The target was the putative transcriptional regulatory protein pdtaR from Rhodobacterales, possibly a single domain of it.

Target sequence: MVSAQGDSRADDTRNTSRPTRVLVVEDEALIGMDLVMTLESWGYVADGPHKNCDQAISALTSFEPDIGILDVNLGRDKTSRPIATEMSRLEIPYLFLTGYSASQTAEDDVLRHAPLLGKPVNHMELRRALLDLVPDRSD

Starting minibinder sequence: SSLSAADRRLLRALAAAILVLGDERLERQSAGYIRKRFADNPEFLRSYRAILEERRRRRRRAQ

Folding the sequences together gives this model.
């Protein structure tokens, strides 16, 4: 990029004071509250929980997330596949949360293209997965 | 202490939902999740159980 050529030196990549912005898509209020509060305690800015894909897709424009945490199931017979598809199109990384068995999730092509974590989410696994997808640039 | 700031925020939100708002669906559906999520955090589980006991007491008084 333009470290030798830019208006400012190599810092044109982003203001380091802007925390990573996390979109949370989860239809169960308790799980969503737990996720958002945990993310905020780690210094992220969280938007959600969004209980359906329509709300989540609207948030892509209004919130501009850097990363998504998407529950696979969003209620009766609904999945997070539409928001995952849109985030892939926009090249925004994401991970899935699931209560499903590993064998049920391994057969879905969309689920195989992103990290998948079991519920309830292990905090160290979640934090590691987030850093792997969007490294903390202030470190 | 075994209660992080996030844990305390969650306990307050649970108490508000269960005791103040009377959210019966959350009350019924939260126990399985909380027991699994906080299996290694007995202080959290004790506080959560206290919320449920208080809810039962309030229901008895409303009879």
């Amino acid at each position: 990029m333009v470290s030798a050529q830019g208006d400012s030196r190599a810092d044109d990549t982003r203001n380091t004071s802007r925390p990573t912005r996390v979109l949370v898509v989860e239809d169960e209020a308790l799980i969503g509250m737990d996720l958002v509060m945990t993310l905020e305690s780690w210094g992220y800015v969280a938007d959600g929980p969004h209980k359906n894909c329509d709300q989540a897709i609207s948030a892509l424009t209004s919130f501009e997330p850097d990363i998504g945490i998407l529950d696979v199931n969003l209620g009766r017979d609904k999945t997070s596949r539409p928001i995952a598809t849109e985030m892939s199109r926009l090249e925004i990384p994401y991970l899935f949360l699931t209560g499903y068995s590993a064998s049920q999730t391994a057969e879905d092509d969309v689920l195989r293209h992103a990290p998948l974590l079991g519920k309830p989410v292990n905090h160290m696994e979640l934090r590691r997965a987030l850093l792997d997808l969007v490294p903390d640039r202030s470190d | 202490s075994s209660l992080s700031a996030a844990d305390r925020r969650l306990l307050r939100a649970l108490a508000a939902a269960i005791l103040v708002l009377g959210d019966e669906r959350l009350e019924r559906q939260s126990a399985g999740y909380i027991r699994k999520r906080f299996a290694d955090n007995p202080e959290f589980l004790r506080s959560y159980r206290a919320i449920l006991e208080e809810r039962r007491r309030r229901r008895r008084r409303a009879q």

All structures and all changes in binding described here came from computation, not from experiment.

Candidate 1 changed binder arginine 9 to aspartate and arginine 37 to methionine. Arg9, in the first helix, had rested against target Met37 and formed a salt bridge with target Glu40. Arg37, in the second helix, had paired with target Asp34, lain against target Pro120 and His123, and hydrogen-bonded to that histidine. Predicted binding was greatly reduced, and the starting design remained the running best. No reliable complex emerged. Neither new side chain could pair with an acid, and aspartate might have repelled target Glu40, but the two effects were not separated.

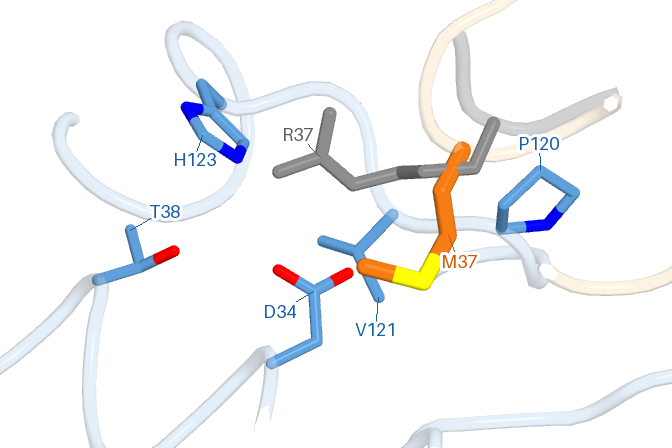
Binder arginine 37 to methionine, overlaid on the earlier pose near target Asp34, Pro120 and His123, with the old side chain gray, the new one orange and target residues blue. Throughout, dashed lines are the polar contacts of just the one model drawn; the text counts only contacts that most of the models share.

Candidate 2 changed binder alanine 6 to valine in the first helix, where the alanine had only grazed target Met37, Thr38 and Ser41. Predicted binding was essentially unchanged, and the substitution was not kept. Valine settled against target Met37, but this small nonpolar contact apparently added little.

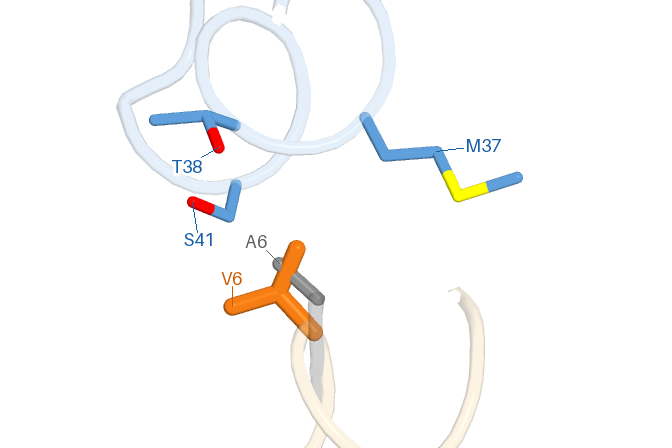
Binder alanine 6 to valine, beside target Met37, Thr38 and Ser41.

In candidate 3, binder lysine 36 to arginine altered a second-helix residue that lay against target Pro120. The substitution was predicted to be harmless but offered no advantage, so the running best stood. Arginine kept the proline contact, probably because both side chains have a long aliphatic stem.

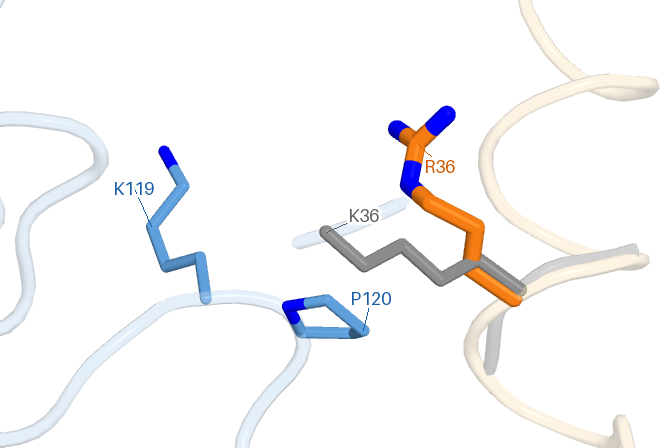
Binder lysine 36 to arginine, beside target Lys119 and Pro120.

Candidate 4 carried binder arginine 37 to asparagine alone, at the position that engaged target Asp34, Pro120 and His123. The calculation disfavored it, and it was set aside. Its placement on the target was uncertain. Asparagine is short and neutral and, like the earlier methionine, presumably could not supply arginine's combination of reach and positive charge.

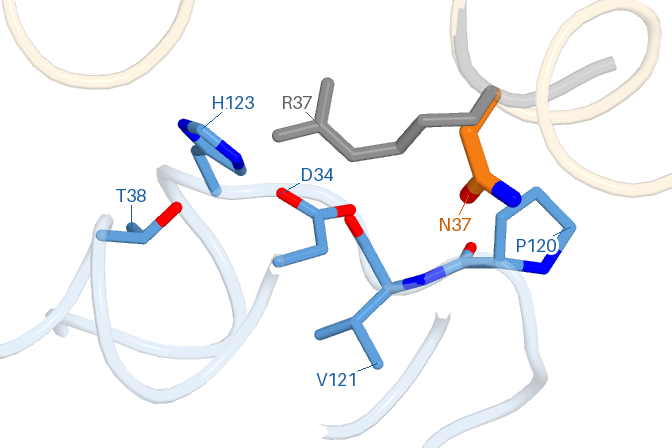
Binder arginine 37 to asparagine, overlaid on the earlier pose near target Asp34, Pro120 and His123.

Candidate 5 changed binder alanine 6 to glutamate, at the site of light contact with target Met37, Thr38 and Ser41. This was predicted to be harmful and was not adopted. No dependable pose was obtained. Since valine had been tolerated, the likely difficulty was a longer, negatively charged side chain beside a methionine on an already acidic target helix.

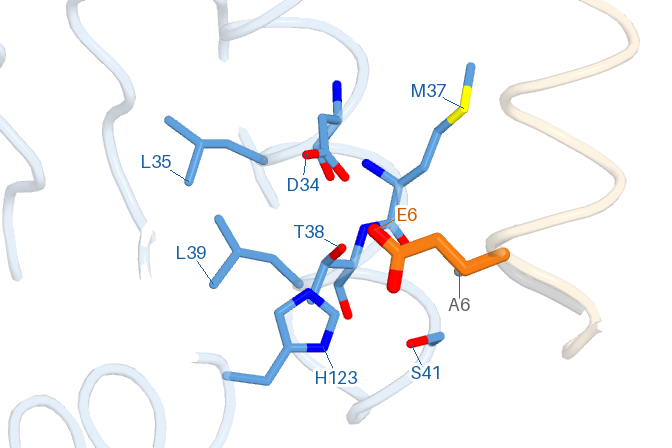
Binder alanine 6 to glutamate, overlaid on the earlier pose near target Met37, Thr38 and Ser41.

Candidate 6 changed binder leucine 14 to threonine in the first helix, where the leucine had pressed against target Leu30. Predicted binding was greatly improved, and this became the running best. Threonine made only slight contact with target Leu30, while binder Leu10 gained a contact with it. The smaller side chain may have relieved crowding and let the target leucine sit more snugly among the surrounding binder residues.

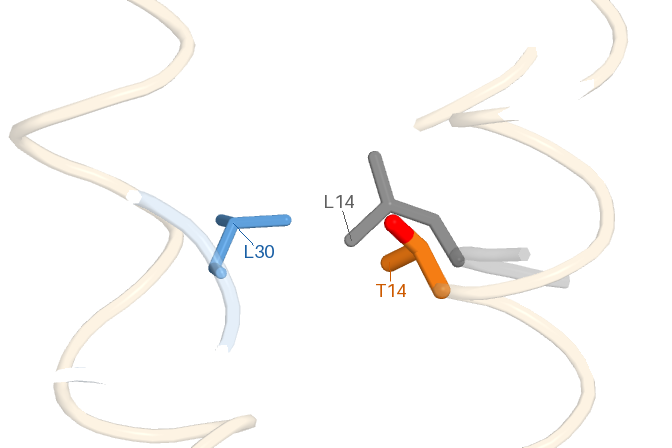
Binder leucine 14 to threonine, beside target Leu30.

Candidate 7 combined binder alanine 6 to valine, arginine 12 to glutamate and alanine 39 to arginine. Ala6 had brushed target Met37 and Ser41, whereas Arg12, in the first helix, and Ala39, in a loop, had no persistent target contacts. The calculation favored the combination, and all three substitutions entered the running best. Valine again lay against target Met37, and the other two positions still made no lasting contact. Valine alone had made no difference in the starting design, so the contacts did not explain the gain or identify its source.

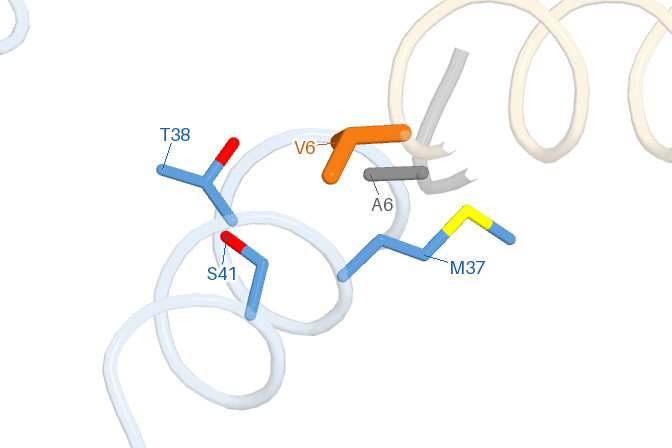
Binder alanine 6 to valine, with target Met37, Thr38 and Ser41.

Candidate 8 changed binder leucine 26 to methionine and isoleucine 34 to valine, both second-helix residues that had leaned on target Leu30. The pair was predicted to be helpful and was carried forward into the running best. Methionine reached target Ala29 and Met33 as well as Leu30, valine drew back to a marginal contact with target Leu30, and binder Ser30 now met that leucine too. A flexible chain spreading across the nonpolar patch, together with less bulk nearby, plausibly improved the fit, although neither substitution was tested alone.

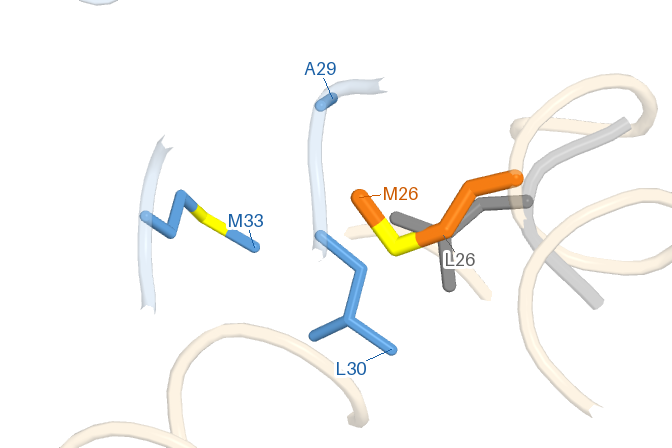
Binder leucine 26 to methionine, beside target Ala29, Leu30 and Met33.

Candidate 9 introduced binder arginine 9 to tyrosine and serine 30 to methionine. Arg9 had contacted target Met37 and Glu40, and Ser30, in the second helix, had sat against target Leu30. The calculation strongly disfavored this candidate, leaving the running best in place. The complex could not be modelled with confidence. Tyrosine, like aspartate before it, could not form the salt bridge, and methionine may have overfilled the space beside target Leu30.

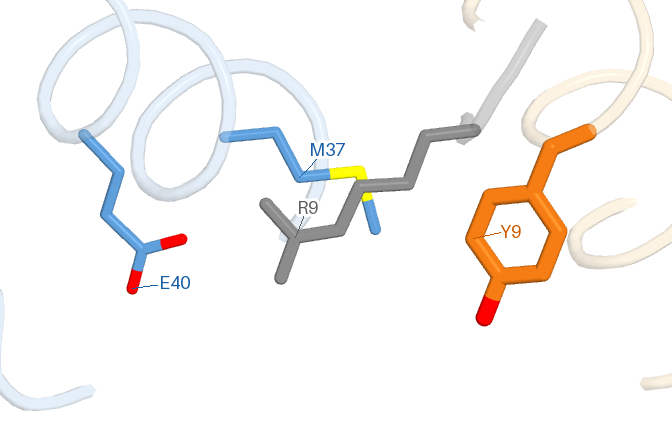
Binder arginine 9 to tyrosine, overlaid on the earlier pose near target Met37 and Glu40.

Candidate 10 changed binder leucine 10 to methionine, arginine 25 to serine and tyrosine 33 to phenylalanine. Leu10, in the first helix, had covered target Leu30, Met33, Asp34 and Met37. In the second helix, Arg25 had formed a salt bridge with target Asp27, while Tyr33 had contacted target Leu30, Ile31, Asp34 and Pro120 and hydrogen-bonded to the aspartate. Predicted binding was sharply reduced, and nothing was retained. No trustworthy pose resulted. Removing both a positive charge and a hydroxyl that served target aspartates was a plausible cause, though the altered shape at position 10 could have contributed.

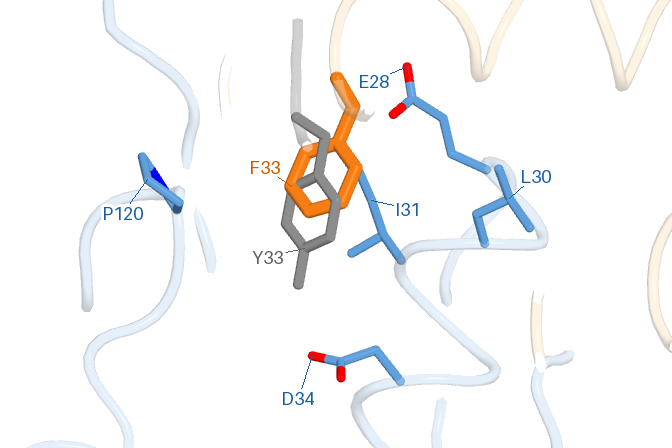
Binder tyrosine 33 to phenylalanine, beside target Leu30, Ile31, Asp34 and Pro120.

Candidate 11 changed binder phenylalanine 38 to glutamate, at a second-helix position that only skimmed target Asp34. The substitution was predicted to be very harmful and was discarded. The binder had no well-defined placement. So slight a contact hardly explained the loss; the new carboxylate may have repelled target Asp34, or the ring may have supported the binder's own fold.

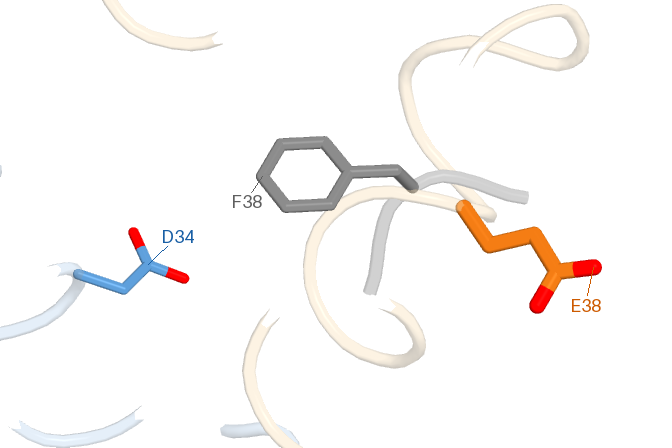
Binder phenylalanine 38 to glutamate, overlaid on the earlier pose near target Asp34.

Candidate 12 combined binder arginine 25 to glutamate, serine 30 to aspartate and tyrosine 33 to arginine. The old residues had respectively paired with target Asp27, touched target Leu30, and spanned target Leu30, Ile31, Asp34 and Pro120. Strongly disfavored by the calculation, this candidate did not displace the running best. Its pose was unreliable. Two acids introduced near an acidic target loop and a leucine, along with the loss of the aromatic ring, offered several possible explanations.

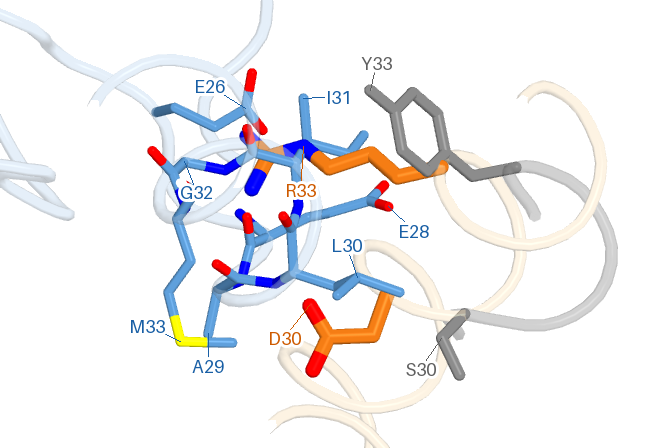
Binder tyrosine 33 to arginine and serine 30 to aspartate, overlaid on the earlier pose near target Glu28, Leu30 and Ile31.

Candidate 13 changed binder leucine 10 to glutamate, threonine 14 back to leucine and arginine 37 to tyrosine. Leu10 had lain across target Leu30, Met33, Asp34 and Met37, Thr14 by now rested on target Leu30, and Arg37 had engaged target Asp34, Pro120 and His123. Predicted binding was much reduced, and the candidate was dropped. No credible complex was found. Each substitution was suspect: glutamate put charge on a largely nonpolar patch, leucine undid an earlier gain, and tyrosine could not replace the salt bridge.

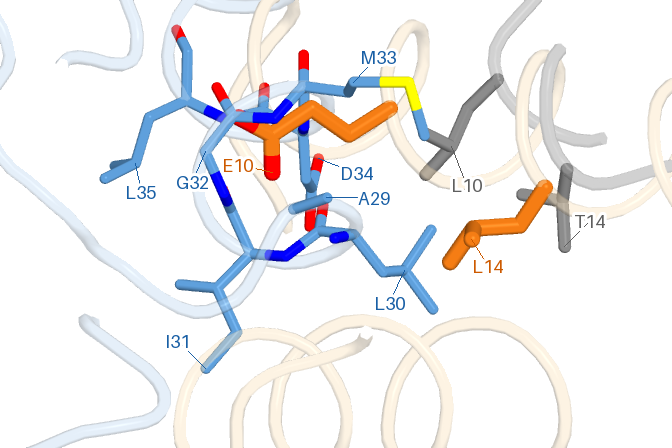
Binder leucine 10 to glutamate and threonine 14 to leucine, overlaid on the earlier pose near target Leu30, Met33 and Asp34.

Candidate 14 carried binder leucine 10 to histidine, arginine 25 to lysine and tyrosine 33 to phenylalanine. These positions had respectively covered the patch from target Leu30 to Met37, paired with target Asp27, and hydrogen-bonded to target Asp34 amid nonpolar contacts. The set was predicted to be highly harmful and was not kept. The binding arrangement was unresolved. A polar ring probably suited the leucine's site poorly, and the tyrosine hydroxyl was again missing.

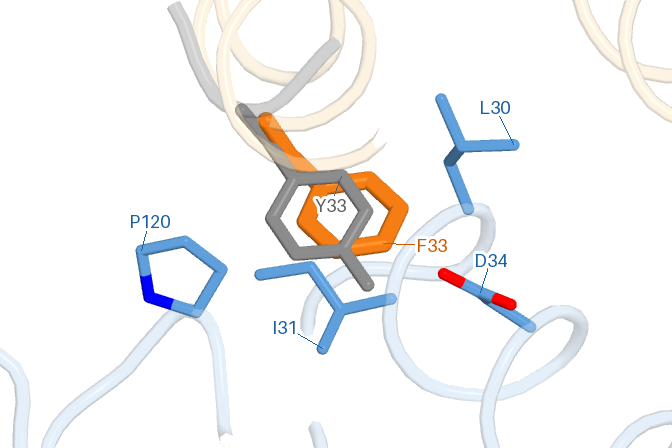
Binder tyrosine 33 to phenylalanine, overlaid on the earlier pose near target Leu30, Ile31, Asp34 and Pro120.

Candidate 15 changed binder serine 4 to threonine, glutamine 29 to lysine and valine 34 back to isoleucine. Ser4, in a loop, had no regular target contact; in the second helix, Gln29 had grazed target Glu28 and Val34 had grazed target Leu30. The calculation disfavored the combination by a wide margin, and the running best stayed. Thr4 made no stable contact, Lys29 formed a salt bridge with target Glu28, and Ile34 pressed on target Leu30. However, binder Met26 lost target Met33, and binder Ser30 lost target Leu30. The new interactions may have shifted the helix at the expense of a better overall fit.

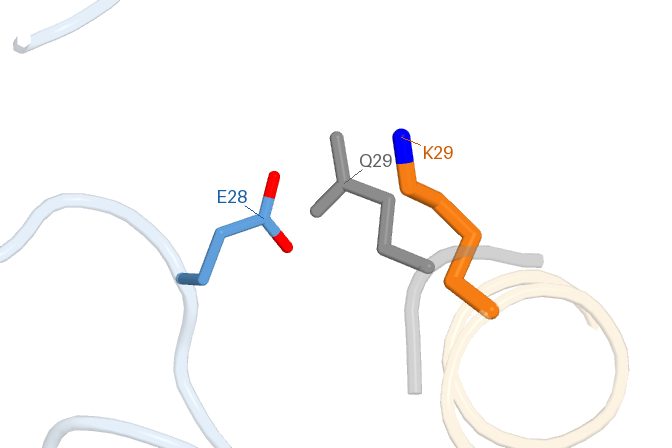
Binder glutamine 29 to lysine, beside target Glu28.

Candidate 16 combined binder arginine 25 to lysine, tyrosine 33 to phenylalanine and lysine 36 to methionine. Arg25 had paired with target Asp27, Tyr33 had hydrogen-bonded to target Asp34, and both Tyr33 and Lys36 had met target Pro120. Predicted binding was reduced, so none was adopted. Lys25 scarcely reached target Asp27. Phe33 kept target Leu30, Ile31 and Asp34 but lost the hydrogen bond and the proline contact. Met36 still lay on target Pro120, although binder Arg37 no longer did. Weaker anchoring to both aspartates was a likely cause. Because this lysine and phenylalanine were also in candidate 14, its larger loss might have involved histidine 10.

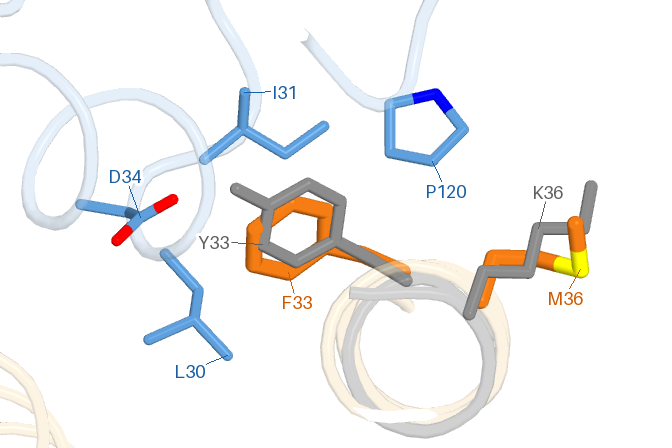
Binder tyrosine 33 to phenylalanine and lysine 36 to methionine, beside target Leu30, Ile31, Asp34 and Pro120.

Candidate 17 changed binder leucine 10 to phenylalanine and lysine 36 to glutamine. Leu10 had contacted target Leu30, Met33, Asp34 and Met37, and Lys36 had contacted target Pro120. The pair was predicted to be very harmful and was not retained. Both new residues kept those partners, and binder Val6 even gained target Ser41, so the contacts did not account for the result. An ill-fitting ring or the loss of positive charge remained possible.

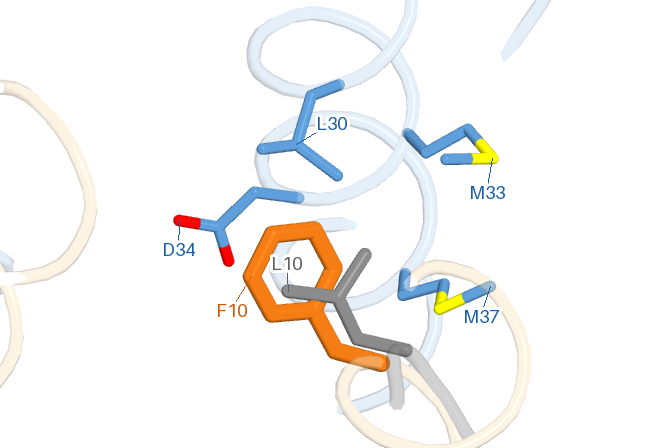
Binder leucine 10 to phenylalanine, beside target Leu30, Met33, Asp34 and Met37.

The best design overall was candidate 8, with a confidently modelled interface and predicted binding greatly improved over the start. It carried binder alanine 6 to valine, arginine 12 to glutamate, leucine 14 to threonine, leucine 26 to methionine, isoleucine 34 to valine and alanine 39 to arginine.

Final sequence: SSLSAVDRRLLEATAAAILVLGDERMERQSAGYVRKRFRDNPEFLRSYRAILEERRRRRRRAQ

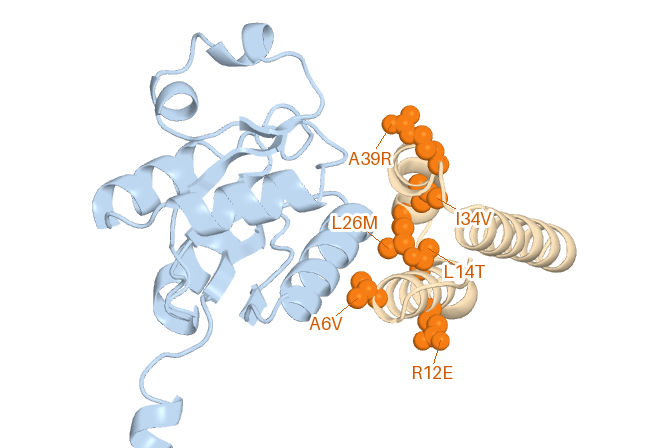
The final complex, with the target pale blue, the binder pale orange and side chains that differ from the start shown as orange spheres.

The predictions favored a binder that fitted closely, without excess bulk, around target Leu30 and the adjoining Ala29, Met33 and Met37. On the binder, this meant leucine at 10, flexible methionine at 26, and modest side chains at 13, 14, 30 and 34 (alanine, threonine, serine and valine), with alanine or valine at 6. Of the improvements, only threonine 14 was isolated.

Around that patch, the predictions favored binder arginines at 9, 25 and 37, facing target Glu40, Asp27 and Asp34 respectively, with Arg37 also reaching target His123. They favored binder Tyr33, whose ring covered nonpolar surface while its hydroxyl could bond to target Asp34, and accepted lysine or arginine at 36 against target Pro120. Single substitutions argued against glutamate at binder positions 6 and 38 and against asparagine at 37. Combined substitutions argued, less directly, against replacing binder Arg9, Leu10, Arg25 or Tyr33, placing acids opposite this acidic face, or adding bulk around target Leu30, and an extra salt bridge did not ensure better predicted binding.